A glutamate in a loop of the target, flanked by a glycine and an arginine, offers its negative charge to the antibody examined here. The target is the copper/zinc superoxide dismutase (SODC) of Actinoalloteichus, and the binder is an antibody Fv. Nothing here has been measured in a laboratory: the structures are computed, and each effect is judged from a prediction.

Target sequence: MVPTGSKVAVTAWGLWDGRTNIVLGVTGLTPGHAYGAHLHQEPCGDEPEDAGPHYQNEVDPVQPSVDPAYANPENEVWLDFTPDADGEAVAMTSVGWRPTGSERRSVVIHAHHTATGEGEAGTAGERLACVTVRA

Starting design: VH: EVQLVESGGGLVQPGGSLRLSCAASGFTRGSSVIHWVRQAPGKGLEWVAEFEPLDGGSYYADSVKGRFTISADTSKNTAYLQMNSLRAEDTAVYYCARRPGWVGGTFGSTPFEYWGQGTLVTVSS VL: DIQMTQSPSSLSASVGDRVTITCRASQSIGNYVAWYQQKPGKAPKLLIYSADTLNSGVPSRFSGSRSGTDFTLTISSLQPEDFATYYCQQISSIPFTFGQGTKVEIK

Here is the predicted structure of the unmutated complex.
Amino acid sequence: MVPTGSKVAVTAWGLWDGRTNIVLGVTGLTPGHAYGAHLHQEPCGDEPEDAGPHYQNEVDPVQPSVDPAYANPENEVWLDFTPDADGEAVAMTSVGWRPTGSERRSVVIHAHHTATGEGEAGTAGERLACVTVRA
Amino acid sequence: EVQLVESGGGLVQPGGSLRLSCAASGFTRGSSVIHWVRQAPGKGLEWVAEFEPLDGGSYYADSVKGRFTISADTSKNTAYLQMNSLRAEDTAVYYCARRPGWVGGTFGSTPFEYWGQGTLVTVSS
Amino acid sequence: DIQMTQSPSSLSASVGDRVTITCRASQSIGNYVAWYQQKPGKAPKLLIYSADTLNSGVPSRFSGSRSGTDFTLTISSLQPEDFATYYCQQISSIPFTFGQGTKVEIK
Repeated sequence: MVPTGSKVAVTAWGLWDGRTNIVLGVTGLTPGHAYGAHLHQEPCGDEPEDAGPHYQNEVDPVQPSVDPAYANPENEVWLDFTPDADGEAVAMTSVGWRPTGSERRSVVIHAHHTATGEGEAGTAGERLACVTVRA
Repeated sequence: EVQLVESGGGLVQPGGSLRLSCAASGFTRGSSVIHWVRQAPGKGLEWVAEFEPLDGGSYYADSVKGRFTISADTSKNTAYLQMNSLRAEDTAVYYCARRPGWVGGTFGSTPFEYWGQGTLVTVSS
Repeated sequence: DIQMTQSPSSLSASVGDRVTITCRASQSIGNYVAWYQQKPGKAPKLLIYSADTLNSGVPSRFSGSRSGTDFTLTISSLQPEDFATYYCQQISSIPFTFGQGTKVEIK
């Protein structure tokens, strides 16, 4: 059936100065394995693509975005984590802006850590899990 | 009906190049990660490469890194494996494989449920 | 890289026998193991995923189990159509390594 006992929880909130904080908590994932995780533009749906691309404060006109000028932890929300021996992790990050346009988005957990290099920036492999968030 | 069909295999000399194609049809759920898996004659299975088409990520086994390039044309539902600087040890049947999409928004790695029939690449003088 | 050590490499058994094939992962991989059946000249066929979940259409004589980093595929009563090579695969992290394979022959 589903290969999970995994739980994922996400909370996001804005600060007085226009920043946004996001916290991701996970259980039931592979200890020691580095996962990528990012804020995506759309809420979760039945298909991985329903979450849309990464949310970017300044939107890369070339999609999918792999340009480090756009796909970076200041212009996107990155929540990479490595579960501890119990398969648990908490990731936290802050960005200097607030998402606009929609009330609901998603955090997607990916199979690999987030790449940073030219031509691959922001990529993290298969979309494994999705949580709809109010952000 | 889901089908994956590989093509482009053949005989090539060491140092040569080939491009394999994997045409997909019949998928009723969203995009899935595209993989290449090879099997040398009489040997076991070896994962070769992965391409994630939604975000553009590509990943390779160390044995092929720098020589092989995986890509896809989503408008044609076709994946490609460009193989350069071929060596005798690259001789194998090459399968493309795909995983199903998400199951009801639930989390986890899914196995390779869909496989093509394979295409034979022979690297020989 | 995560090593998947599969044993035995081959076995001979009679129709009706219980067959057990094992894989050991070199590190913790949770339930992220799949088992495949491959007949000569054919692509692998998925039998078990998530270590113990039977794929749709697979006969109930096949089962999987996990104990820590040890994974087992069991065929409770071997049938003539079960002659094949069986592979475990970890799908936790790249490279997605396979075990070496177990060839099952009837004698």

Numbering runs sequentially along each chain. Binder residues are marked VH or VL, and unmarked residues belong to the target. At the start, that glutamate, Glu126, forms a salt bridge with VH Arg99. CDR-H2 lies along Ala124, Gly125 and Arg127, while CDR-H3 reaches the strand carrying Ala129 and Cys130. Each trial modifies the best design so far and is compared with it.

The first trial makes VH E52D in CDR-H2, where the glutamate packs against Gly125. The predicted effect is strongly negative. The aspartate only grazes Gly125, and VH Leu54 loses Pro48, although VH His35 gains a hydrogen bond to Glu126. Since the charge is unchanged, the likely problem is reach, aspartate being one methylene shorter.

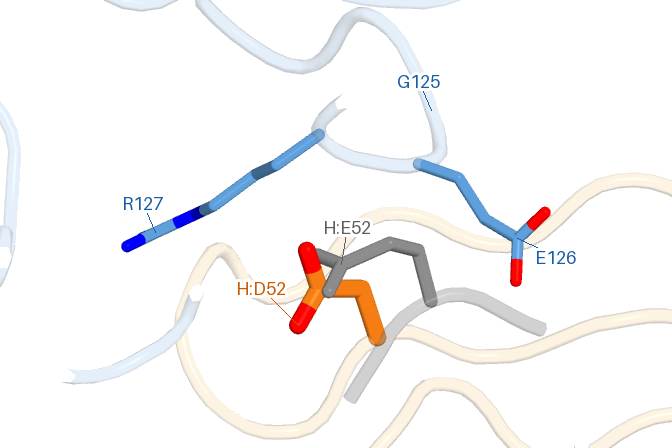
VH E52D near Gly125, Glu126 and Arg127, with the old side chain gray, the new one orange and target residues blue. The close-ups each come from a single predicted structure, whose polar contacts are dashed; the discussion ignores those that don't recur across predictions.

Trial 2 pairs VH T110E in CDR-H3 with VL I29T in CDR-L1. The threonine has no steady target contact, and the isoleucine just brushes Thr30. Together they have a negative predicted effect. VH Glu110 only skims Met1, and VL Thr29 stays marginal at Thr30, so the contacts do not explain the decline.

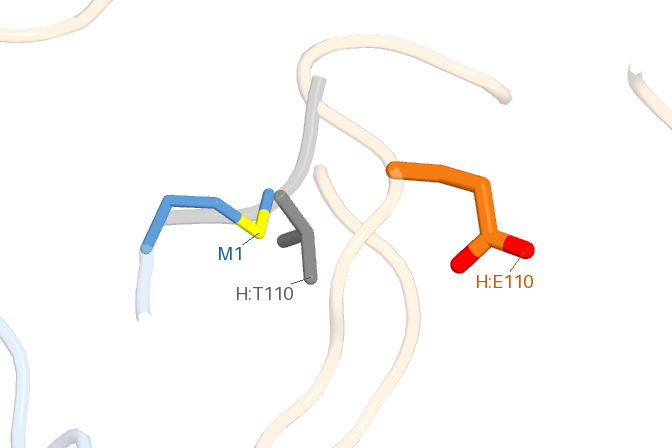
VH T110E near Met1, with the old binder laid onto the new pose.

In trial 3, VH E52D, at the Gly125 contact, is joined by VH G30D, replacing a CDR-H1 glycine that lightly touches Glu47 and Glu49. The predicted effect is strongly negative, and the complex cannot be modelled with confidence. Adding an acid beside two glutamates may cause repulsion, but VH E52D alone is already costly.

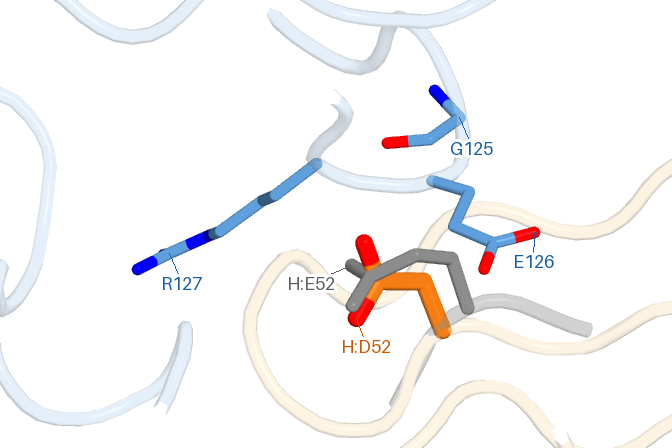
VH E52D near Gly125, Glu126 and Arg127.

Trial 4 tests VH T106W, enlarging a CDR-H3 residue that rests on Val2. The predicted effect is neutral. Tryptophan keeps Val2 and adds Pro3 and Ala129, yet the broader contact brings no evident advantage. The starting design remains the best so far.

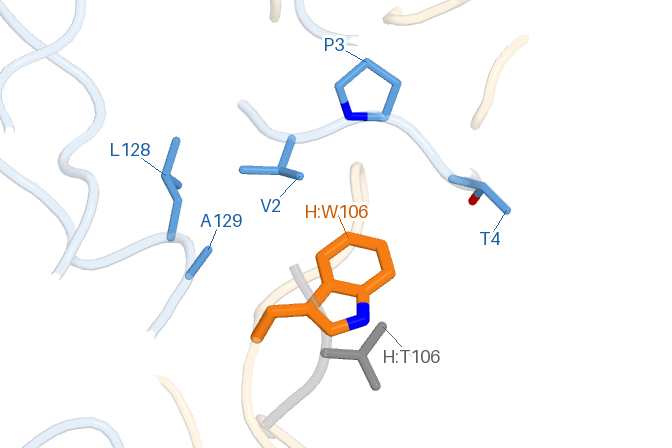
VH T106W with Val2, Pro3, Leu128 and Ala129.

Trial 5 combines VH G108Q in CDR-H3 with VL S92A in CDR-L3. The glycine grazes Leu128, and the serine grazes Thr30 and His33. Here the predicted effect is positive, and both substitutions are carried forward. VH Gln108 lightly touches Met1, VL Ala92 keeps the serine's faint contacts, and VH Arg99 gains packing on Met1. These small shifts neither explain the gain well nor show which substitution supplies it.

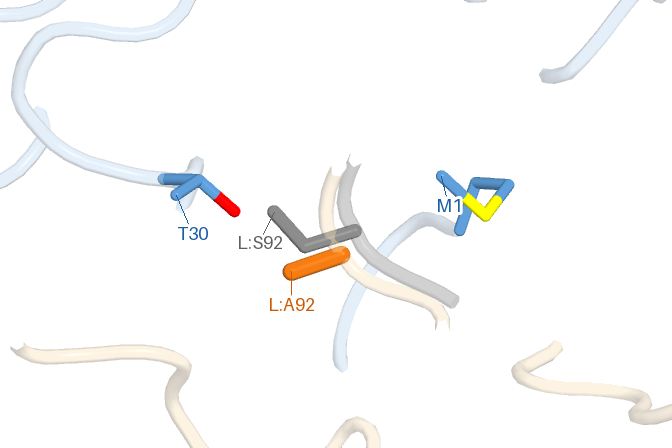
VL S92A with Met1 and Thr30.

Two substitutions, VH L54F and VL Y32H, make up trial 6. The CDR-H2 leucine packs on Pro48, Glu49 and Arg127, while the CDR-L1 tyrosine packs on Met1 and Pro3 and hydrogen-bonds to the Met1 backbone. The predicted effect is negative. VL His32 keeps that bond and Pro3, and gains packing and a hydrogen bond at Thr30. VH Phe54, however, loses Pro48, and VH Glu50 comes close to the like charge of Glu126. A flat ring may fit less well than leucine, though the pair cannot be separated here.

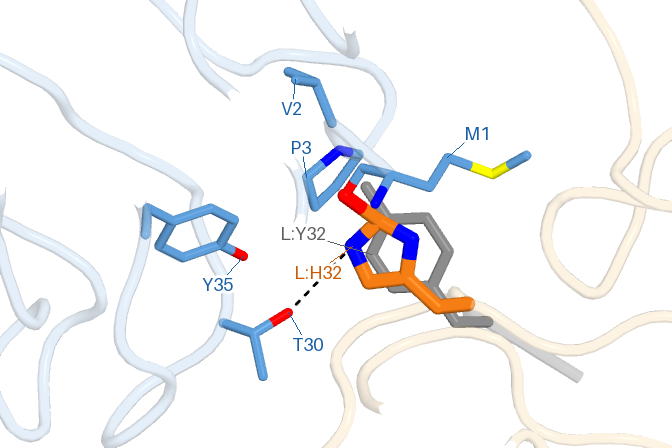
VL Y32H with Met1, Val2, Pro3, Thr30 and Tyr35.

Trial 7 introduces VH T110R and VL N31D, at positions that only brush Met1 and Pro3, respectively. The pair is neutral in its predicted effect. Neither new side chain holds a steady contact, and VH Arg99 leaves Met1. The added charges apparently find no partners.

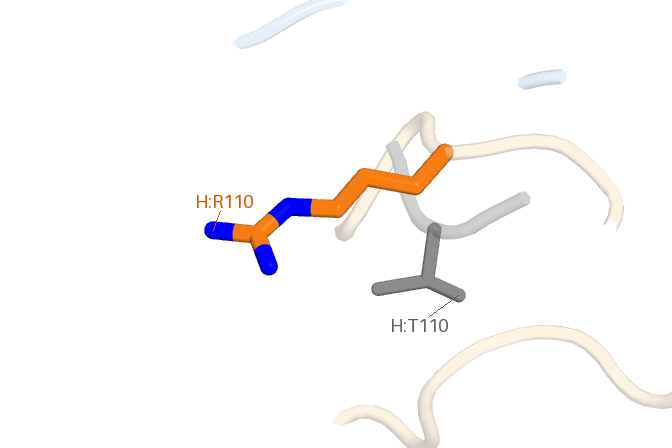
VH T110R, with no target residue close enough to be drawn.

Trial 8 replaces two glycines through VH G57A and VL G30L. The first, in CDR-H2, grazes Thr123; the second, in CDR-L1, has no steady contact. The predicted effect is positive, and both join the best design so far. VL Leu30 packs on Gly28, Leu29 and Pro31, while VH Ala57 touches Thr123 and Gly125 only lightly. CDR-H2 also resettles: VH Glu52 packs on Glu126, VH Asp55 trades its Arg127 salt bridge for Thr123 packing and a hydrogen bond to the Ala124 backbone, and VH Tyr59 gives up its own bond to Ala124. Covering a nonpolar patch with leucine is a plausible source of the gain, but the alanine may contribute too.

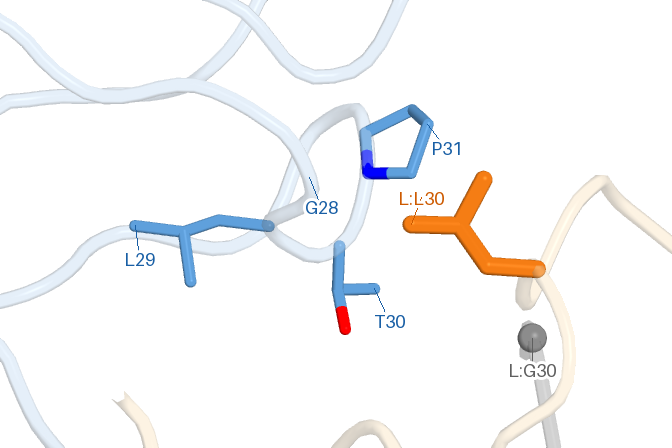
VL G30L with Gly28, Leu29, Thr30 and Pro31.

Trial 9 makes VH R99L and VH F107L, both in CDR-H3. The arginine supplies the salt bridge to Glu126, and the phenylalanine now packs on Ser6, Leu29, Tyr35 and Leu128. A negative predicted effect follows. VH Leu99 packs on Met1 but cannot pair with Glu126, VH Leu107 merely grazes Val2 and Leu128, and VH Gln108 loses a backbone hydrogen bond to Leu128. Either the missing charge or the reduced packing could be responsible.

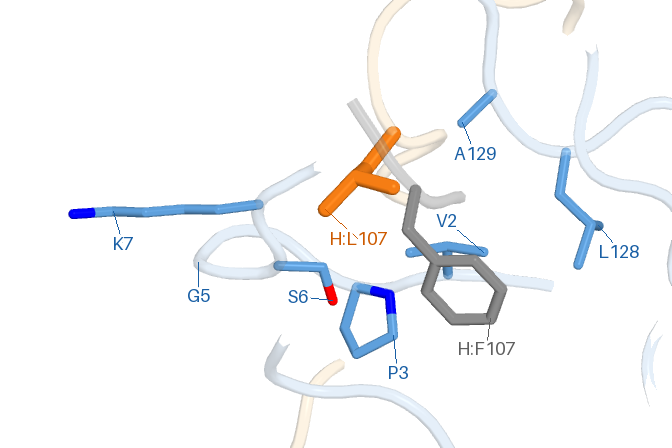
VH F107L with Val2, Pro3, Ser6, Leu128 and Ala129.

In trial 10, VH Y59L accompanies VH T110L. The CDR-H2 tyrosine packs on His112 and Gly125 and hydrogen-bonds to the Gly125 backbone; the threonine now packs on Met1. The predicted effect is strongly negative. VH Leu59 retains only His112, VH Leu110 barely reaches Met1, and VH Glu50 loses its hydrogen bond to His112. Leucine has neither the length nor the hydroxyl of tyrosine, which probably loosens the hold on the Gly125 loop, although the second substitution may share the cost.

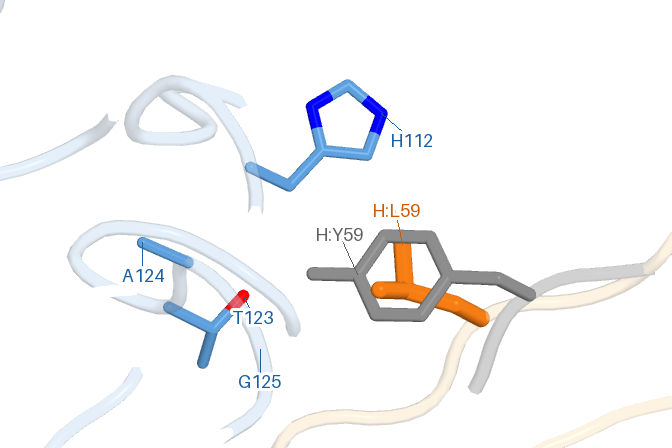
VH Y59L with His112, Thr123, Ala124 and Gly125.

Trial 11 couples VH D55A with VL S50N. The aspartate packs on Thr123 and hydrogen-bonds to the backbone of Ala124 and Gly125, whereas the CDR-L2 serine just brushes Met1. For this pair the predicted effect is strongly negative. VH Ala55 only skims Pro64, Val66 and Thr123, VL Asn50 has no steady contact, and VH Glu52 and VH Leu54 lose Glu126 and Pro48, respectively. A carboxylate accepts hydrogen bonds from backbone amides and a methyl group cannot, making position 55 the likelier cause.

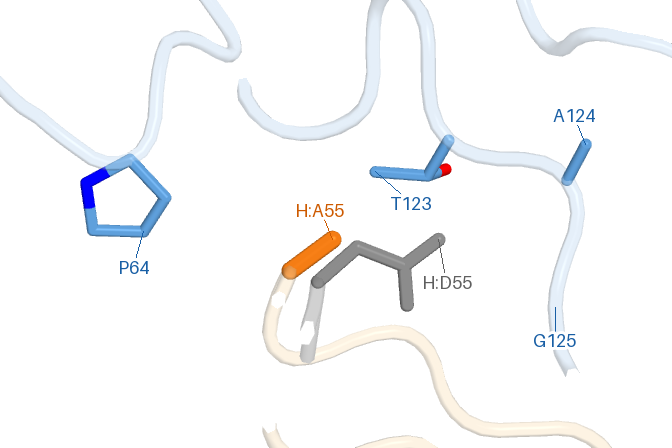
VH D55A with Pro64, Thr123, Ala124 and Gly125.

Trial 12 tests VL Y32H alone. In the best design so far, this tyrosine packs on Pro3 and Thr30 and hydrogen-bonds to the Gly28 backbone. The predicted effect is neutral. Histidine keeps the bond but not the packing, suggesting that the packing is dispensable. This also points toward VH L54F as the liability in trial 6, though the surrounding design has changed since then.

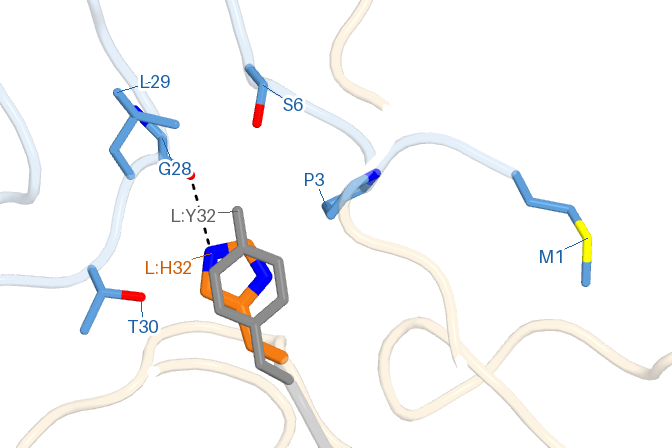
VL Y32H with Pro3, Ser6, Gly28, Leu29 and Thr30.

Trial 13 makes VH Y59Q, replacing the tyrosine that spans His112 and Gly125. The substitution has a strongly negative predicted effect. Like leucine, glutamine keeps His112 but loses both the packing and the hydrogen bond at Gly125. With a polar and a nonpolar replacement behaving alike, the position appears to need the long, rigid ring that places a hydroxyl at the target backbone.

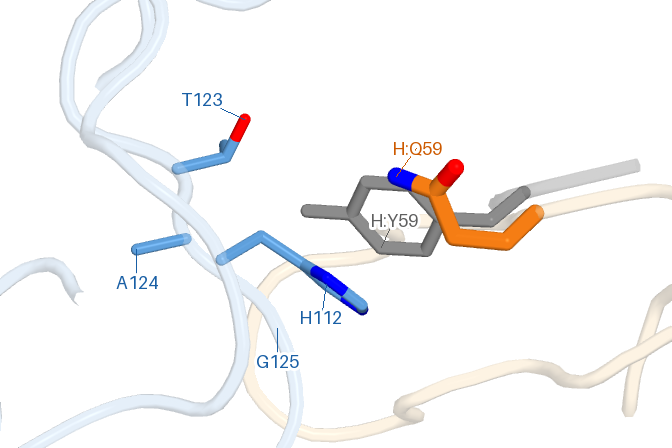
VH Y59Q with His112, Thr123, Ala124 and Gly125.

Trial 14 brings together VL L30H and VL Y49R. The leucine covers Gly28, Leu29 and Pro31, and the framework tyrosine grazes Met1. The predicted effect is strongly negative. VL His30 touches the patch only faintly, VL Arg49 has no steady contact, and VH Asp55 leaves Thr123 and Ala124 for Arg127. A polar ring probably suits this patch less well than leucine, but the framework substitution may also matter.

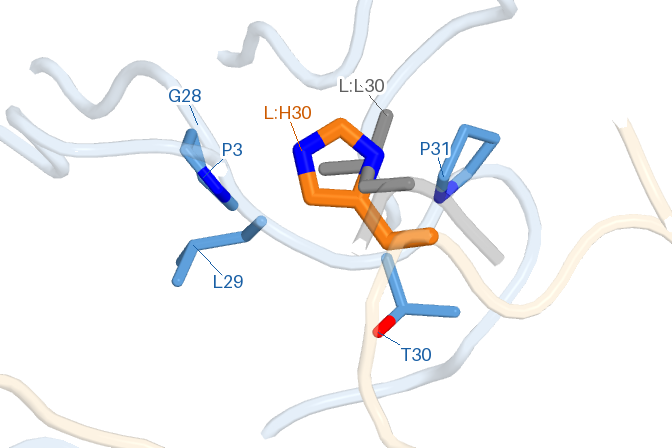
VL L30H with Pro3, Gly28, Leu29, Thr30 and Pro31.

Trial 15 combines VH T106D with VH F107L. The threonine now only brushes Leu128 and Ala129, while the phenylalanine packs on Ser6, Leu29, Tyr35 and Leu128. Overall, the predicted effect is neutral. VH Asp106 makes no steady contact, but VH Leu107 settles on Ser6, Val8, Leu128 and Ala129. Leucine can evidently serve here, which suggests that the lost salt bridge was the main cost in trial 9.

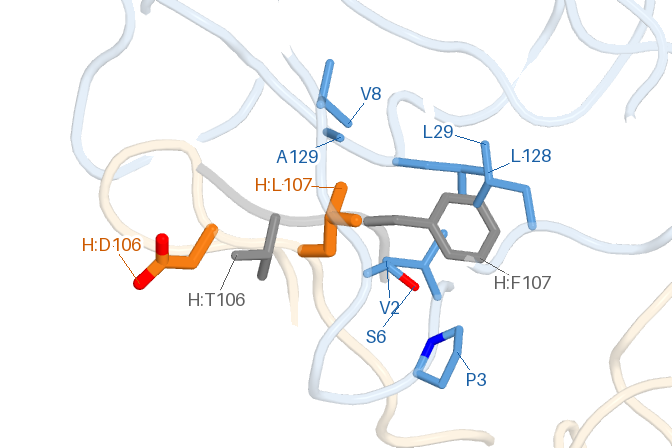
VH F107L and VH T106D with Ser6, Val8, Leu29, Leu128 and Ala129.

In trial 16, VH S31R replaces a CDR-H1 serine that grazes Glu49, and VH D55S replaces the aspartate bonded to the Ala124 and Gly125 backbone. The predicted effect is negative. VH Arg31 still only grazes Glu49, forming no salt bridge. VH Ser55 keeps Thr123 but loses the hydrogen bonds, and CDR-H3 loses some packing on Leu128 and Leu29. As with alanine, the missing backbone bonds are a likely cause, though neither replacement is tested alone.

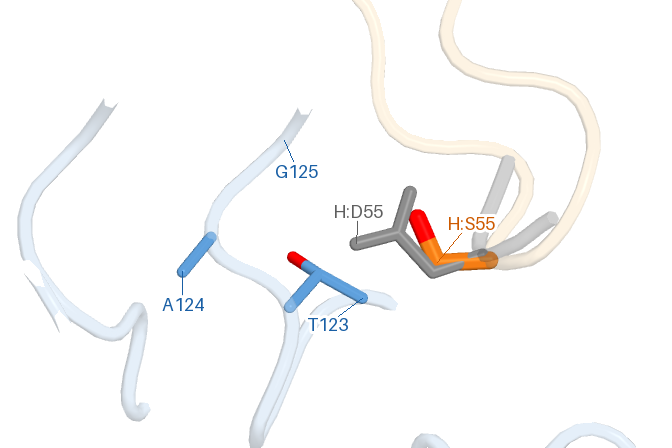
VH D55S with Thr123, Ala124 and Gly125.

Trial 17 makes VH R99K, exchanging the arginine that pairs with Glu126. The predicted effect is positive, and the substitution is kept. Lysine preserves the salt bridge, while VH Arg29 loses its bridge to Glu47 and VH Thr110 leaves Met1. The smaller charged group may fit better beside Glu126, but the contacts do not reveal why.

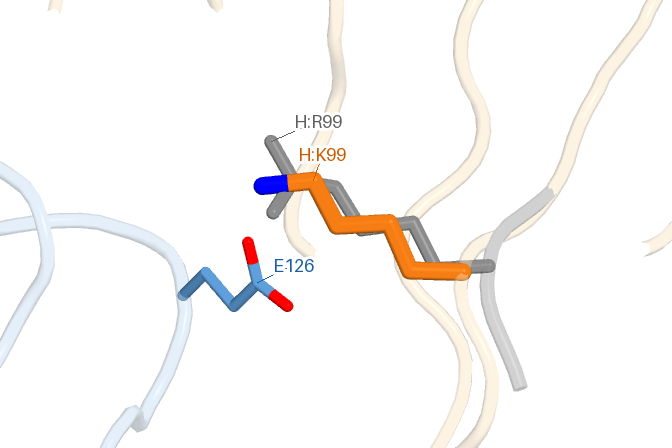
VH R99K with Glu126.

This design is the best overall. It carries VH G57A, R99K and G108Q with VL G30L and S92A, and its confidently modelled interface is predicted to be far better than that of the start.

Final design: VH: EVQLVESGGGLVQPGGSLRLSCAASGFTRGSSVIHWVRQAPGKGLEWVAEFEPLDGASYYADSVKGRFTISADTSKNTAYLQMNSLRAEDTAVYYCARKPGWVGGTFQSTPFEYWGQGTLVTVSS VL: DIQMTQSPSSLSASVGDRVTITCRASQSILNYVAWYQQKPGKAPKLLIYSADTLNSGVPSRFSGSRSGTDFTLTISSLQPEDFATYYCQQIASIPFTFGQGTKVEIK

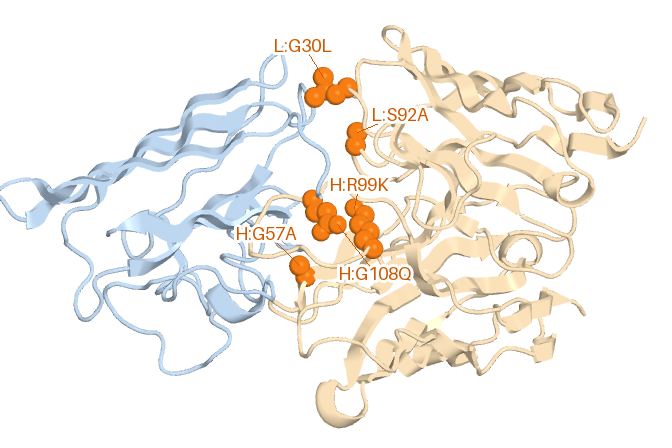
The whole final complex, with the target pale blue, the binder pale orange and side chains that differ from the start as orange spheres.

For this target, the predictions favor a close hold on the loop from Thr123 to Arg127. That means a positive charge at VH 99 for Glu126, with lysine preferred to arginine; glutamate at VH 52 to reach Gly125; and aspartate at VH 55 and tyrosine at VH 59 to hydrogen-bond to the backbone. Nonpolar contacts surround this center: leucine at VH 54 on Pro48, phenylalanine or leucine at VH 107 on Leu128, and leucine at VL 30 on Gly28, Leu29 and Pro31. VH Trp102 also packs broadly from Glu47 and Pro48 to Cys130, though it is never varied.

The predictions argue against shortening VH 52 or VH 59 and, less directly, against removing the charge at VH 99, the carboxylate at VH 55 or the nonpolar side chain at VL 30. Extra bulk at VH 106 and new charges at the edge of the interface bring no predicted benefit.